A binder for this AtuA-like ferredoxin-fold domain-containing protein faces a mixed chemical problem. The site, built mostly from strands, sets charged and polar side chains beside leucines and aromatic rings. A partner must cover the nonpolar patches without leaving polar groups buried and unpaired.

The target sequence is: MSLPRPTPPRALRDLAHARSGDKGNRANVGVLAFDAEGYELLRAHLTPEALASFLKPLGIGEVRRYDLPHLHGFNFVIESGLSGGAGGSLRLDTQGKALAETVLNLPWPPPESARFKS

The starting binder, a nanobody, is: QVQLQESGGGLVQAGGSLRLSCAASGNISNIIFMGWYRQAPGKEREFVAGINLGIRTRYADSVKGRFTISRDNAKNTVYLQMNSLKPEDTAVYYCAVLKLDSDSPRGISEYWGQGTQVTVSS

In silico complex, binder last:
Amino acid sequence: MSLPRPTPPRALRDLAHARSGDKGNRANVGVLAFDAEGYELLRAHLTPEALASFLKPLGIGEVRRYDLPHLHGFNFVIESGLSGGAGGSLRLDTQGKALAETVLNLPWPPPESARFKS
Amino acid sequence: QVQLQESGGGLVQAGGSLRLSCAASGNISNIIFMGWYRQAPGKEREFVAGINLGIRTRYADSVKGRFTISRDNAKNTVYLQMNSLKPEDTAVYYCAVLKLDSDSPRGISEYWGQGTQVTVSS
């Protein structure tokens, strides 16, 4: 039994691991799929727009996605939409590890990707 | 910045074993990948083995079952245990580290070791 597929994914954590880091007004979230199949699903559905929409309650600004194909993953660079630092909703100096955990809760498939049936 | 110190290369007979080490120092926070690449004369550098996020190991097909990668998180050191070595494994082996870096345009910085020679005689 080399490649079990026990249940459909319900959240990003079912397809990937993540790690986050931050400095000032910018955060990074590296999202690395478990395998090549997961990577292709992330590539197709985990868009900057889907992630930005999910993280909107945290007061983030622009999200950019950078492809890491040899790692089966992506790095997302996330700018603060507010002045960053203490008092902002995205507290990058101390919240970096928690951001990855939040991102892993993204529902799968993401709502934006489901609405984008074009 | 990250400094990488490789060791463990050398000359070994076919069927033998070697263990490579790569110790990372400097600004080692937020590493997302540590691993090994190799380059034989006249060939392109190729992936050998790596650890994503210190958790998920990956191997090139040519080394699966013979090579084992592991990491000592306390020492920020990755090891490559190479068993059942073949003359085709002869190459310079390079340690590589990728880390999150908010100052980089892509949010990623990559670092390479100087390389360590592995020679497998028949």

Residues are numbered sequentially along each chain, not by an antibody scheme. Nothing here has been measured, and all structures and effects on binding are computed. Every edit is made to the binder's running best, initially the starting sequence.

The first candidate combines I55T in CDR2 with L100D in CDR3. Ile55 grazes the target's His17, while Leu100 lies against its Arg19, Ser20 and Asn28. Predicted binding is weaker than that of the running best, and no reliable pose emerges. Burying a carboxylate in place of leucine may be costly even near an arginine, though the edits cannot be separated.

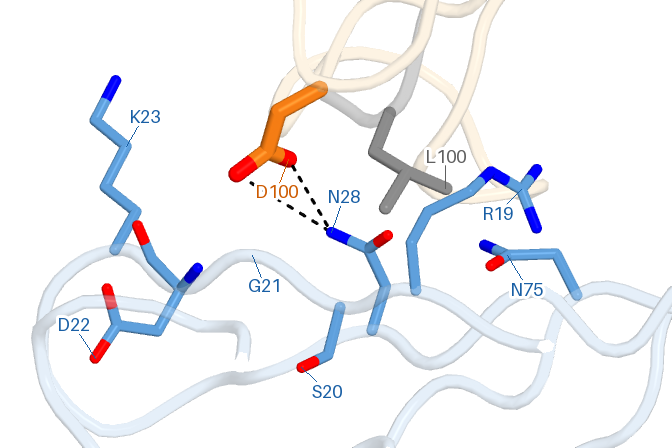
L100D near the target's Arg19, Ser20 and Asn28, with the old side chain gray, the new one orange and target residues blue. Each close-up shows one of several predicted models, with close polar atoms joined by dashes; the description keeps to bonds found in a majority of the models.

N52I replaces a CDR2 asparagine that touches the target's Leu32 and hydrogen-bonds to its Leu71 backbone. With this edit, predicted affinity falls, and the binder's placement becomes uncertain. Isoleucine's side chain cannot make that hydrogen bond, which probably matters despite the nonpolar neighbors.

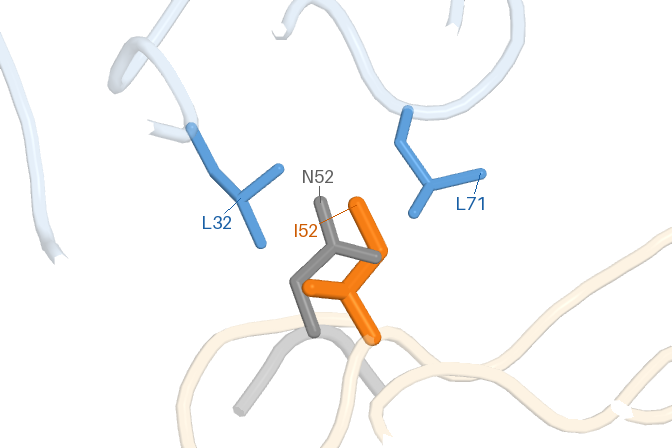
N52I beside the target's Leu32 and Leu71.

The next candidate carries I32D, N52F and L53T. Ile32 in CDR1 rests on the target's Arg19, Asn52 bonds to its Leu71 backbone, and Leu53 covers its His17, Ala18, Arg19 and Leu32. This variant should bind less tightly than the running best. No dependable complex is found, plausibly because nonpolar packing and a hydrogen bond are surrendered together.

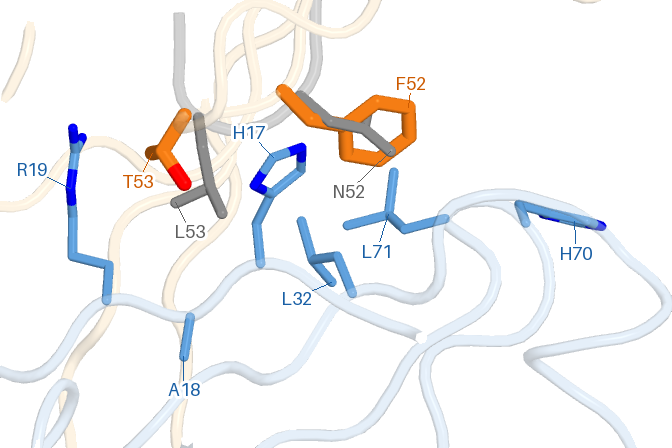
N52F and L53T, laid onto the earlier pose, near the target's His17, Arg19, Leu32 and Leu71.

S102L and R106K both alter CDR3. Ser102 hydrogen-bonds to the target's Asn28 and, through its backbone, Arg26; Arg106 meets the target's Tyr66 and makes a backbone bond to Asn75. Modelled binding is stronger, and the pair is carried forward. Leu102 keeps the Arg26 bond and spreads across target residues Asp22, Lys23, Arg26, Ala27 and Asn28, while the binder's Gly107 gains a backbone bond to Asn28. Lys106 repeats arginine's contacts, so the added packing is the likelier cause.

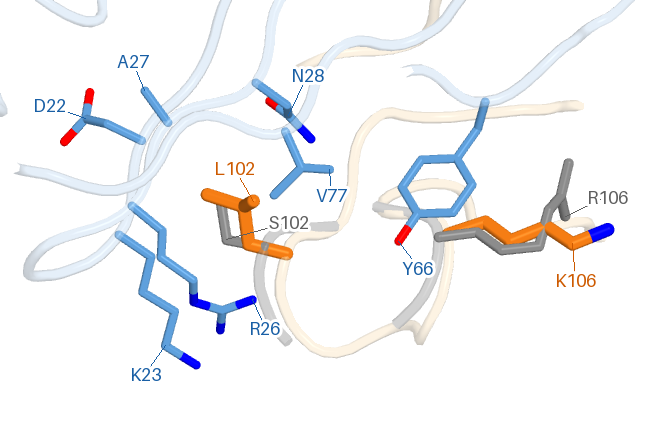
S102L and R106K with the target's Asp22, Lys23, Arg26, Asn28 and Tyr66.

I31V changes a CDR1 residue whose backbone bonds to the target's Arg19, and N52K replaces the asparagine bonded to its Leu71. Computed affinity rises, making this the running best. Val31 preserves the backbone bond. Lys52 touches the target's Leu32 and Leu71 and bonds to the backbones of Ala33 and Leu71. A flexible hydrocarbon stem ending in a donor seems well suited to carbonyls among leucines.

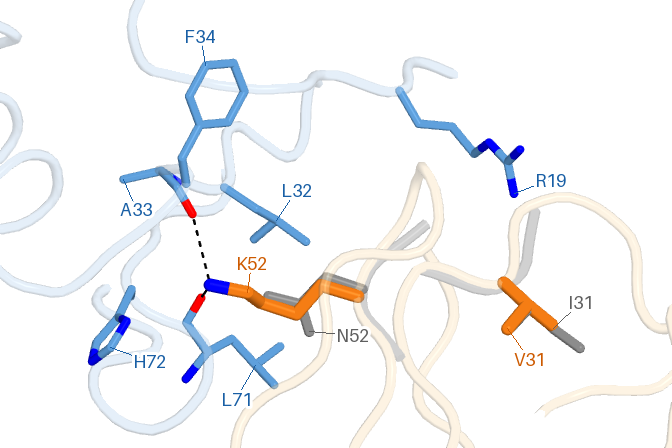
N52K and I31V with the target's Arg19, Leu32, Ala33 and Leu71.

I28L changes a CDR1 residue with no persistent target contact, and L98F a CDR3 residue resting on the target's Leu71. The variant should bind more tightly, and both edits stay. Leu28 remains unengaged, whereas Phe98 reaches the target's His70 as well as Leu71, suggesting that the broader ring covers this helical patch better.

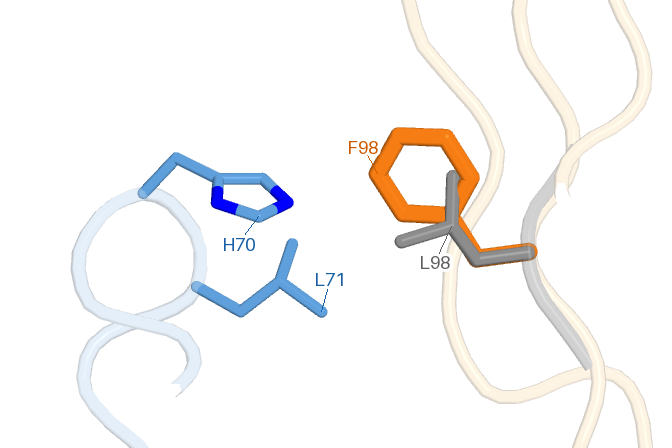
L98F beside the target's His70 and Leu71.

F33Y adds a hydroxyl to the CDR1 ring that contacts the target's Leu71. It comes with L102I, at the leucine spanning the target's Asp22, Lys23, Arg26 to Asn28 and now Val77. Predicted binding is far weaker, with no trustworthy pose. Either a buried hydroxyl or branching close to the backbone could spoil the fit.

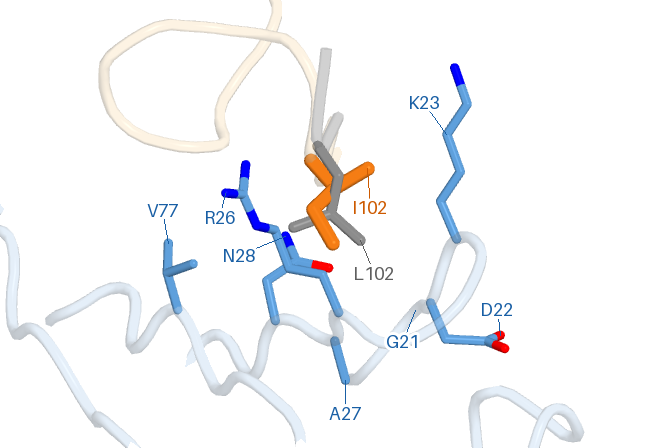
L102I near the target's Asp22, Lys23, Arg26, Asn28 and Val77.

F98T removes the ring lying on the target's His70 and Leu71, and D101G removes a side chain that only brushes its Asn28. Modelled affinity drops sharply. Thr98 scarcely reaches either partner, Gly101 makes no lasting contact, and the binder's Leu53, Ile55 and Leu100 each lose some of their former packing, although Leu100 finds new neighbors. Threonine is probably too small, and glycine may loosen the loop.

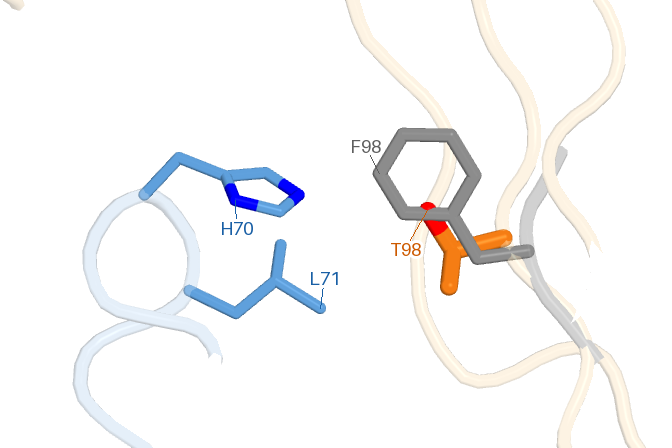
F98T beside the target's His70 and Leu71.

I55P replaces a CDR2 isoleucine that now leans on the target's His17. This variant is expected to bind more tightly and becomes the running best. Pro55 only skims His17; the binder's Ile32 gains contact with the target's Leu71, while Lys52 loses contact with Leu32. These shifts do not explain the gain, though proline may stiffen the loop favorably.

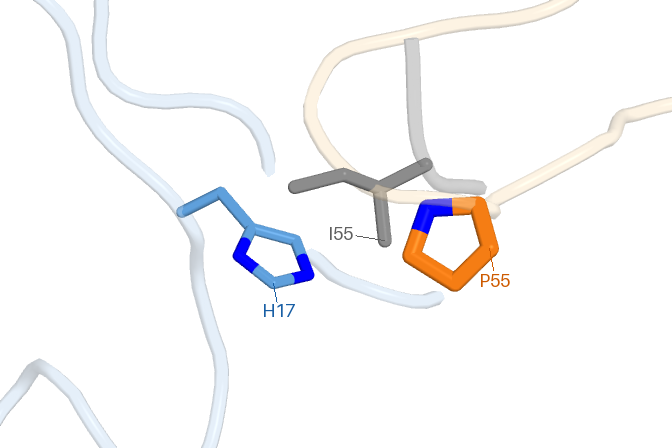
I55P beside the target's His17.

F98M and L102E replace the ring on the target's Leu71 and the leucine stretching from its Asp22 to Val77. Predicted binding is about level with the running best, which stays unchanged. Met98 still touches Leu71. Glu102 lies along the target's Gly21 to Lys23, keeps the Arg26 bond, and hydrogen-bonds to Asn28 and the Asp22 backbone. Polar bonds may compensate for lost packing.

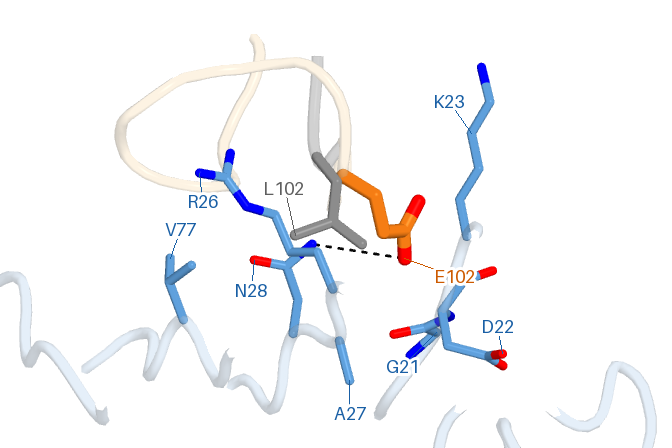
L102E among the target's Gly21, Asp22, Lys23, Arg26 and Asn28.

Another candidate joins K52H, F98Y and K106R. Lys52 bonds to the target's Ala33 and Leu71 backbones, Phe98 touches Leu71, and Lys106 engages Tyr66 and Asn75. Computed affinity falls. His52 contacts Leu32 and Leu71 but makes neither hydrogen bond, Tyr98 keeps Leu71, and Arg106 adds a bond to the target's Asp67 backbone. The bonds lost at position 52 are the likeliest cause.

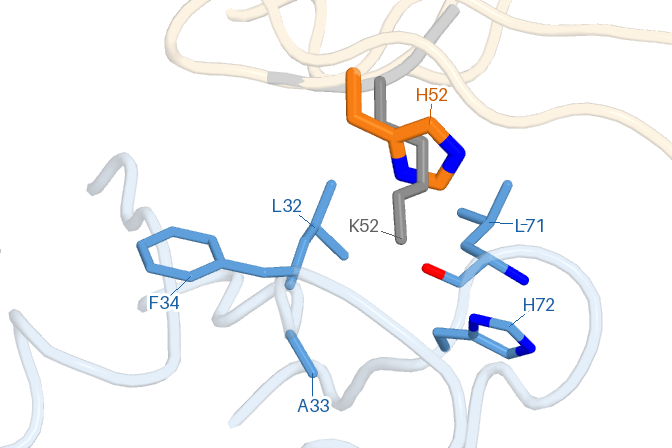
K52H near the target's Leu32, Ala33 and Leu71.

N30Q, R58Q and K106H span all three loops. Asn30 lightly touches the target's Arg19 and Ser20, Arg58 bonds to its His72 and His70 backbone, and Lys106 engages its Tyr66 and Asn75. The variant should bind more tightly, and the edits are retained. Gln58 and His106 preserve their predecessors' contacts, while the longer Gln30 settles against Arg19 and bonds to the Ser20 backbone. That reach may help, as may shedding positive charge near a site rich in basic residues.

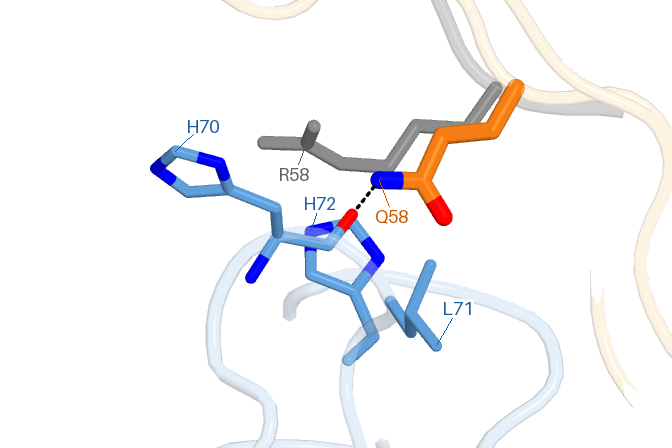
R58Q with the target's His70, Leu71 and His72.

V31W and G107Q alter residues that bind through their backbones, Val31 to the target's Arg19 and Gly107 to its Asn28 and Asn75. Modelled binding is much weaker. Trp31 keeps its bond and adds packing against Arg19, but Gln107 has no stable contact, and the binder's Gln30 and Ile32 slip off Arg19. A side chain at 107 probably prevents the close approach that glycine allows.

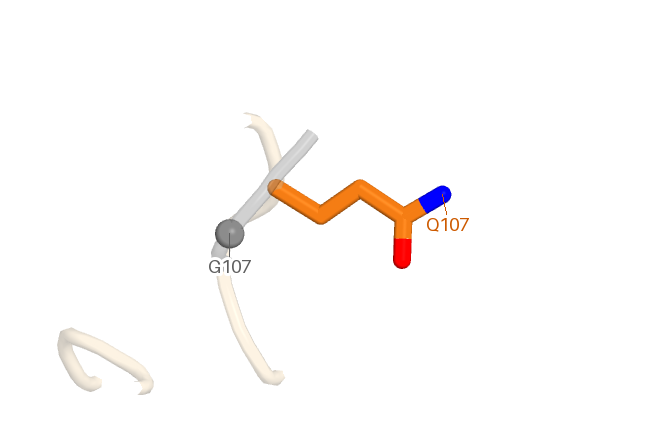
G107Q, with the old binder laid onto the new pose and no target residue near enough to draw.

F33M and L102M substitute methionine for the ring on the target's Leu71 and the leucine over its Asp22, Lys23 and Arg26. Predicted affinity falls steeply, and the pose is unresolved. Since position 102 appears to accommodate glutamate, suspicion leans toward the lost ring.

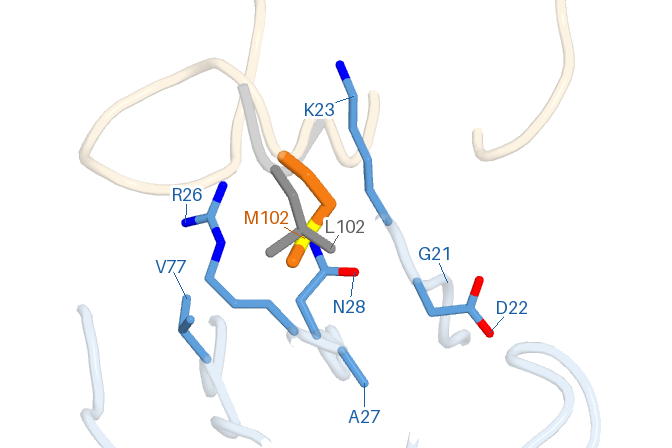
L102M near the target's Asp22, Lys23, Arg26, Asn28 and Val77.

L100N alone replaces the leucine against the target's Arg19, Ser20 and Asn28. The variant should bind far less tightly, and it has no credible docked position. Asparagine is similar in size, so the problem is probably polarity: this spot seems to need hydrocarbon despite its polar neighbors.

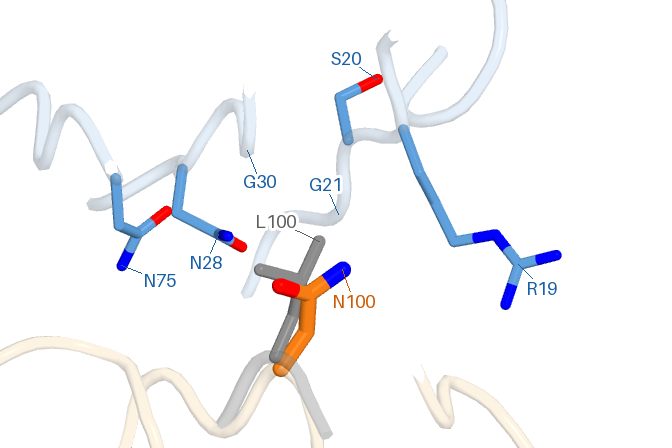
L100N among the target's Arg19, Ser20 and Asn28.

R56F replaces a CDR2 arginine that bonds to the target's His17 and touches its Phe34, while L100V shortens the leucine against its Arg19, Ser20 and Asn28. Computed binding is far weaker, again without a settled pose. Phenylalanine cannot supply the hydrogen bond, and valine may lack leucine's reach; either could be responsible.

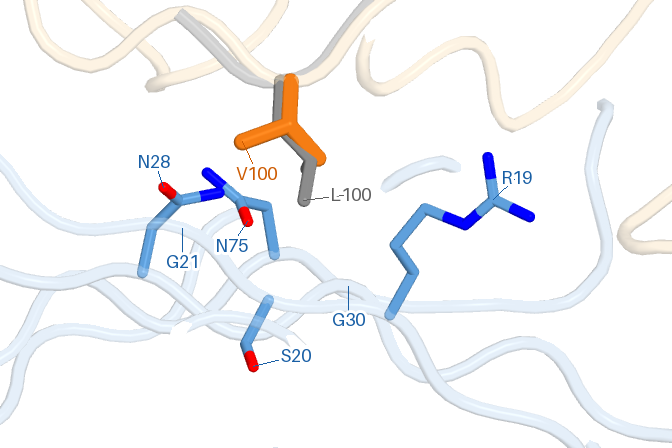
L100V near the target's Arg19, Ser20 and Asn28.

F33H places a smaller, polar ring where phenylalanine meets the target's Leu71. Predicted affinity falls. His33 keeps that contact, but the binder's Gln30 loses its packing with the target's Arg19, and Gln58 its bond to His72. Together with the tyrosine and methionine variants, this suggests a preference for a wholly nonpolar ring.

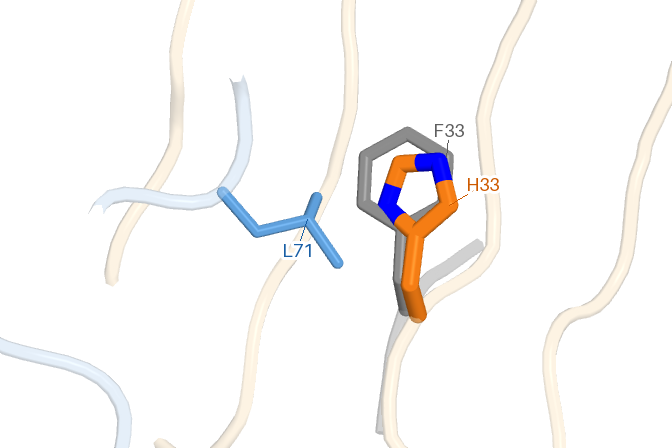
F33H beside the target's Leu71.

The best design overall carries I28L, N30Q, I31V, N52K, I55P, R58Q, L98F, S102L and R106H. It has a confidently modelled interface and is predicted to bind far better than the starting nanobody.

Its sequence is: QVQLQESGGGLVQAGGSLRLSCAASGNLSQVIFMGWYRQAPGKEREFVAGIKLGPRTQYADSVKGRFTISRDNAKNTVYLQMNSLKPEDTAVYYCAVFKLDLDSPHGISEYWGQGTQVTVSS

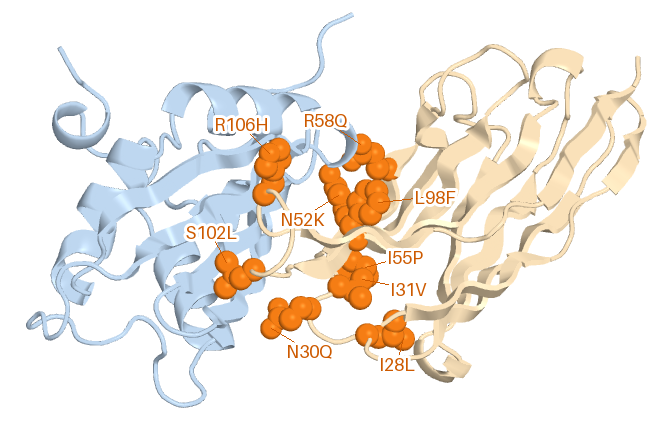
The final complex, with the target pale blue, the binder pale orange and side chains that differ from the start as orange spheres.

The predictions favor nonpolar cover for the target's Leu71, with phenylalanine at binder position 33 and a large hydrophobic residue at 98. They favor leucine at 100 against the target's Arg19, Ser20 and Asn28, and leucine at 102, where glutamate may also serve. At 52 they favor a donor that reaches the target's backbone, with lysine the leading choice. Glycine at 107 appears to let CDR3 bond closely to the target's Asn28 and Asn75, and proline is preferred at 55.

The binder's Gln30, Leu53, Arg56, Gln58, Ile108 and framework Phe47 also support the modelled interface, as does a salt bridge from its Asp103 to the target's Lys23, though none is tested alone. Position 106 bonds through its backbone and seems permissive. The predictions disfavor polar residues at 33 and 100 and side chains that forfeit the hydrogen bonds at 52. Less certainly, because other edits accompany them, they also disfavor a shorter residue at 100, a small one at 98 and added bulk at 107.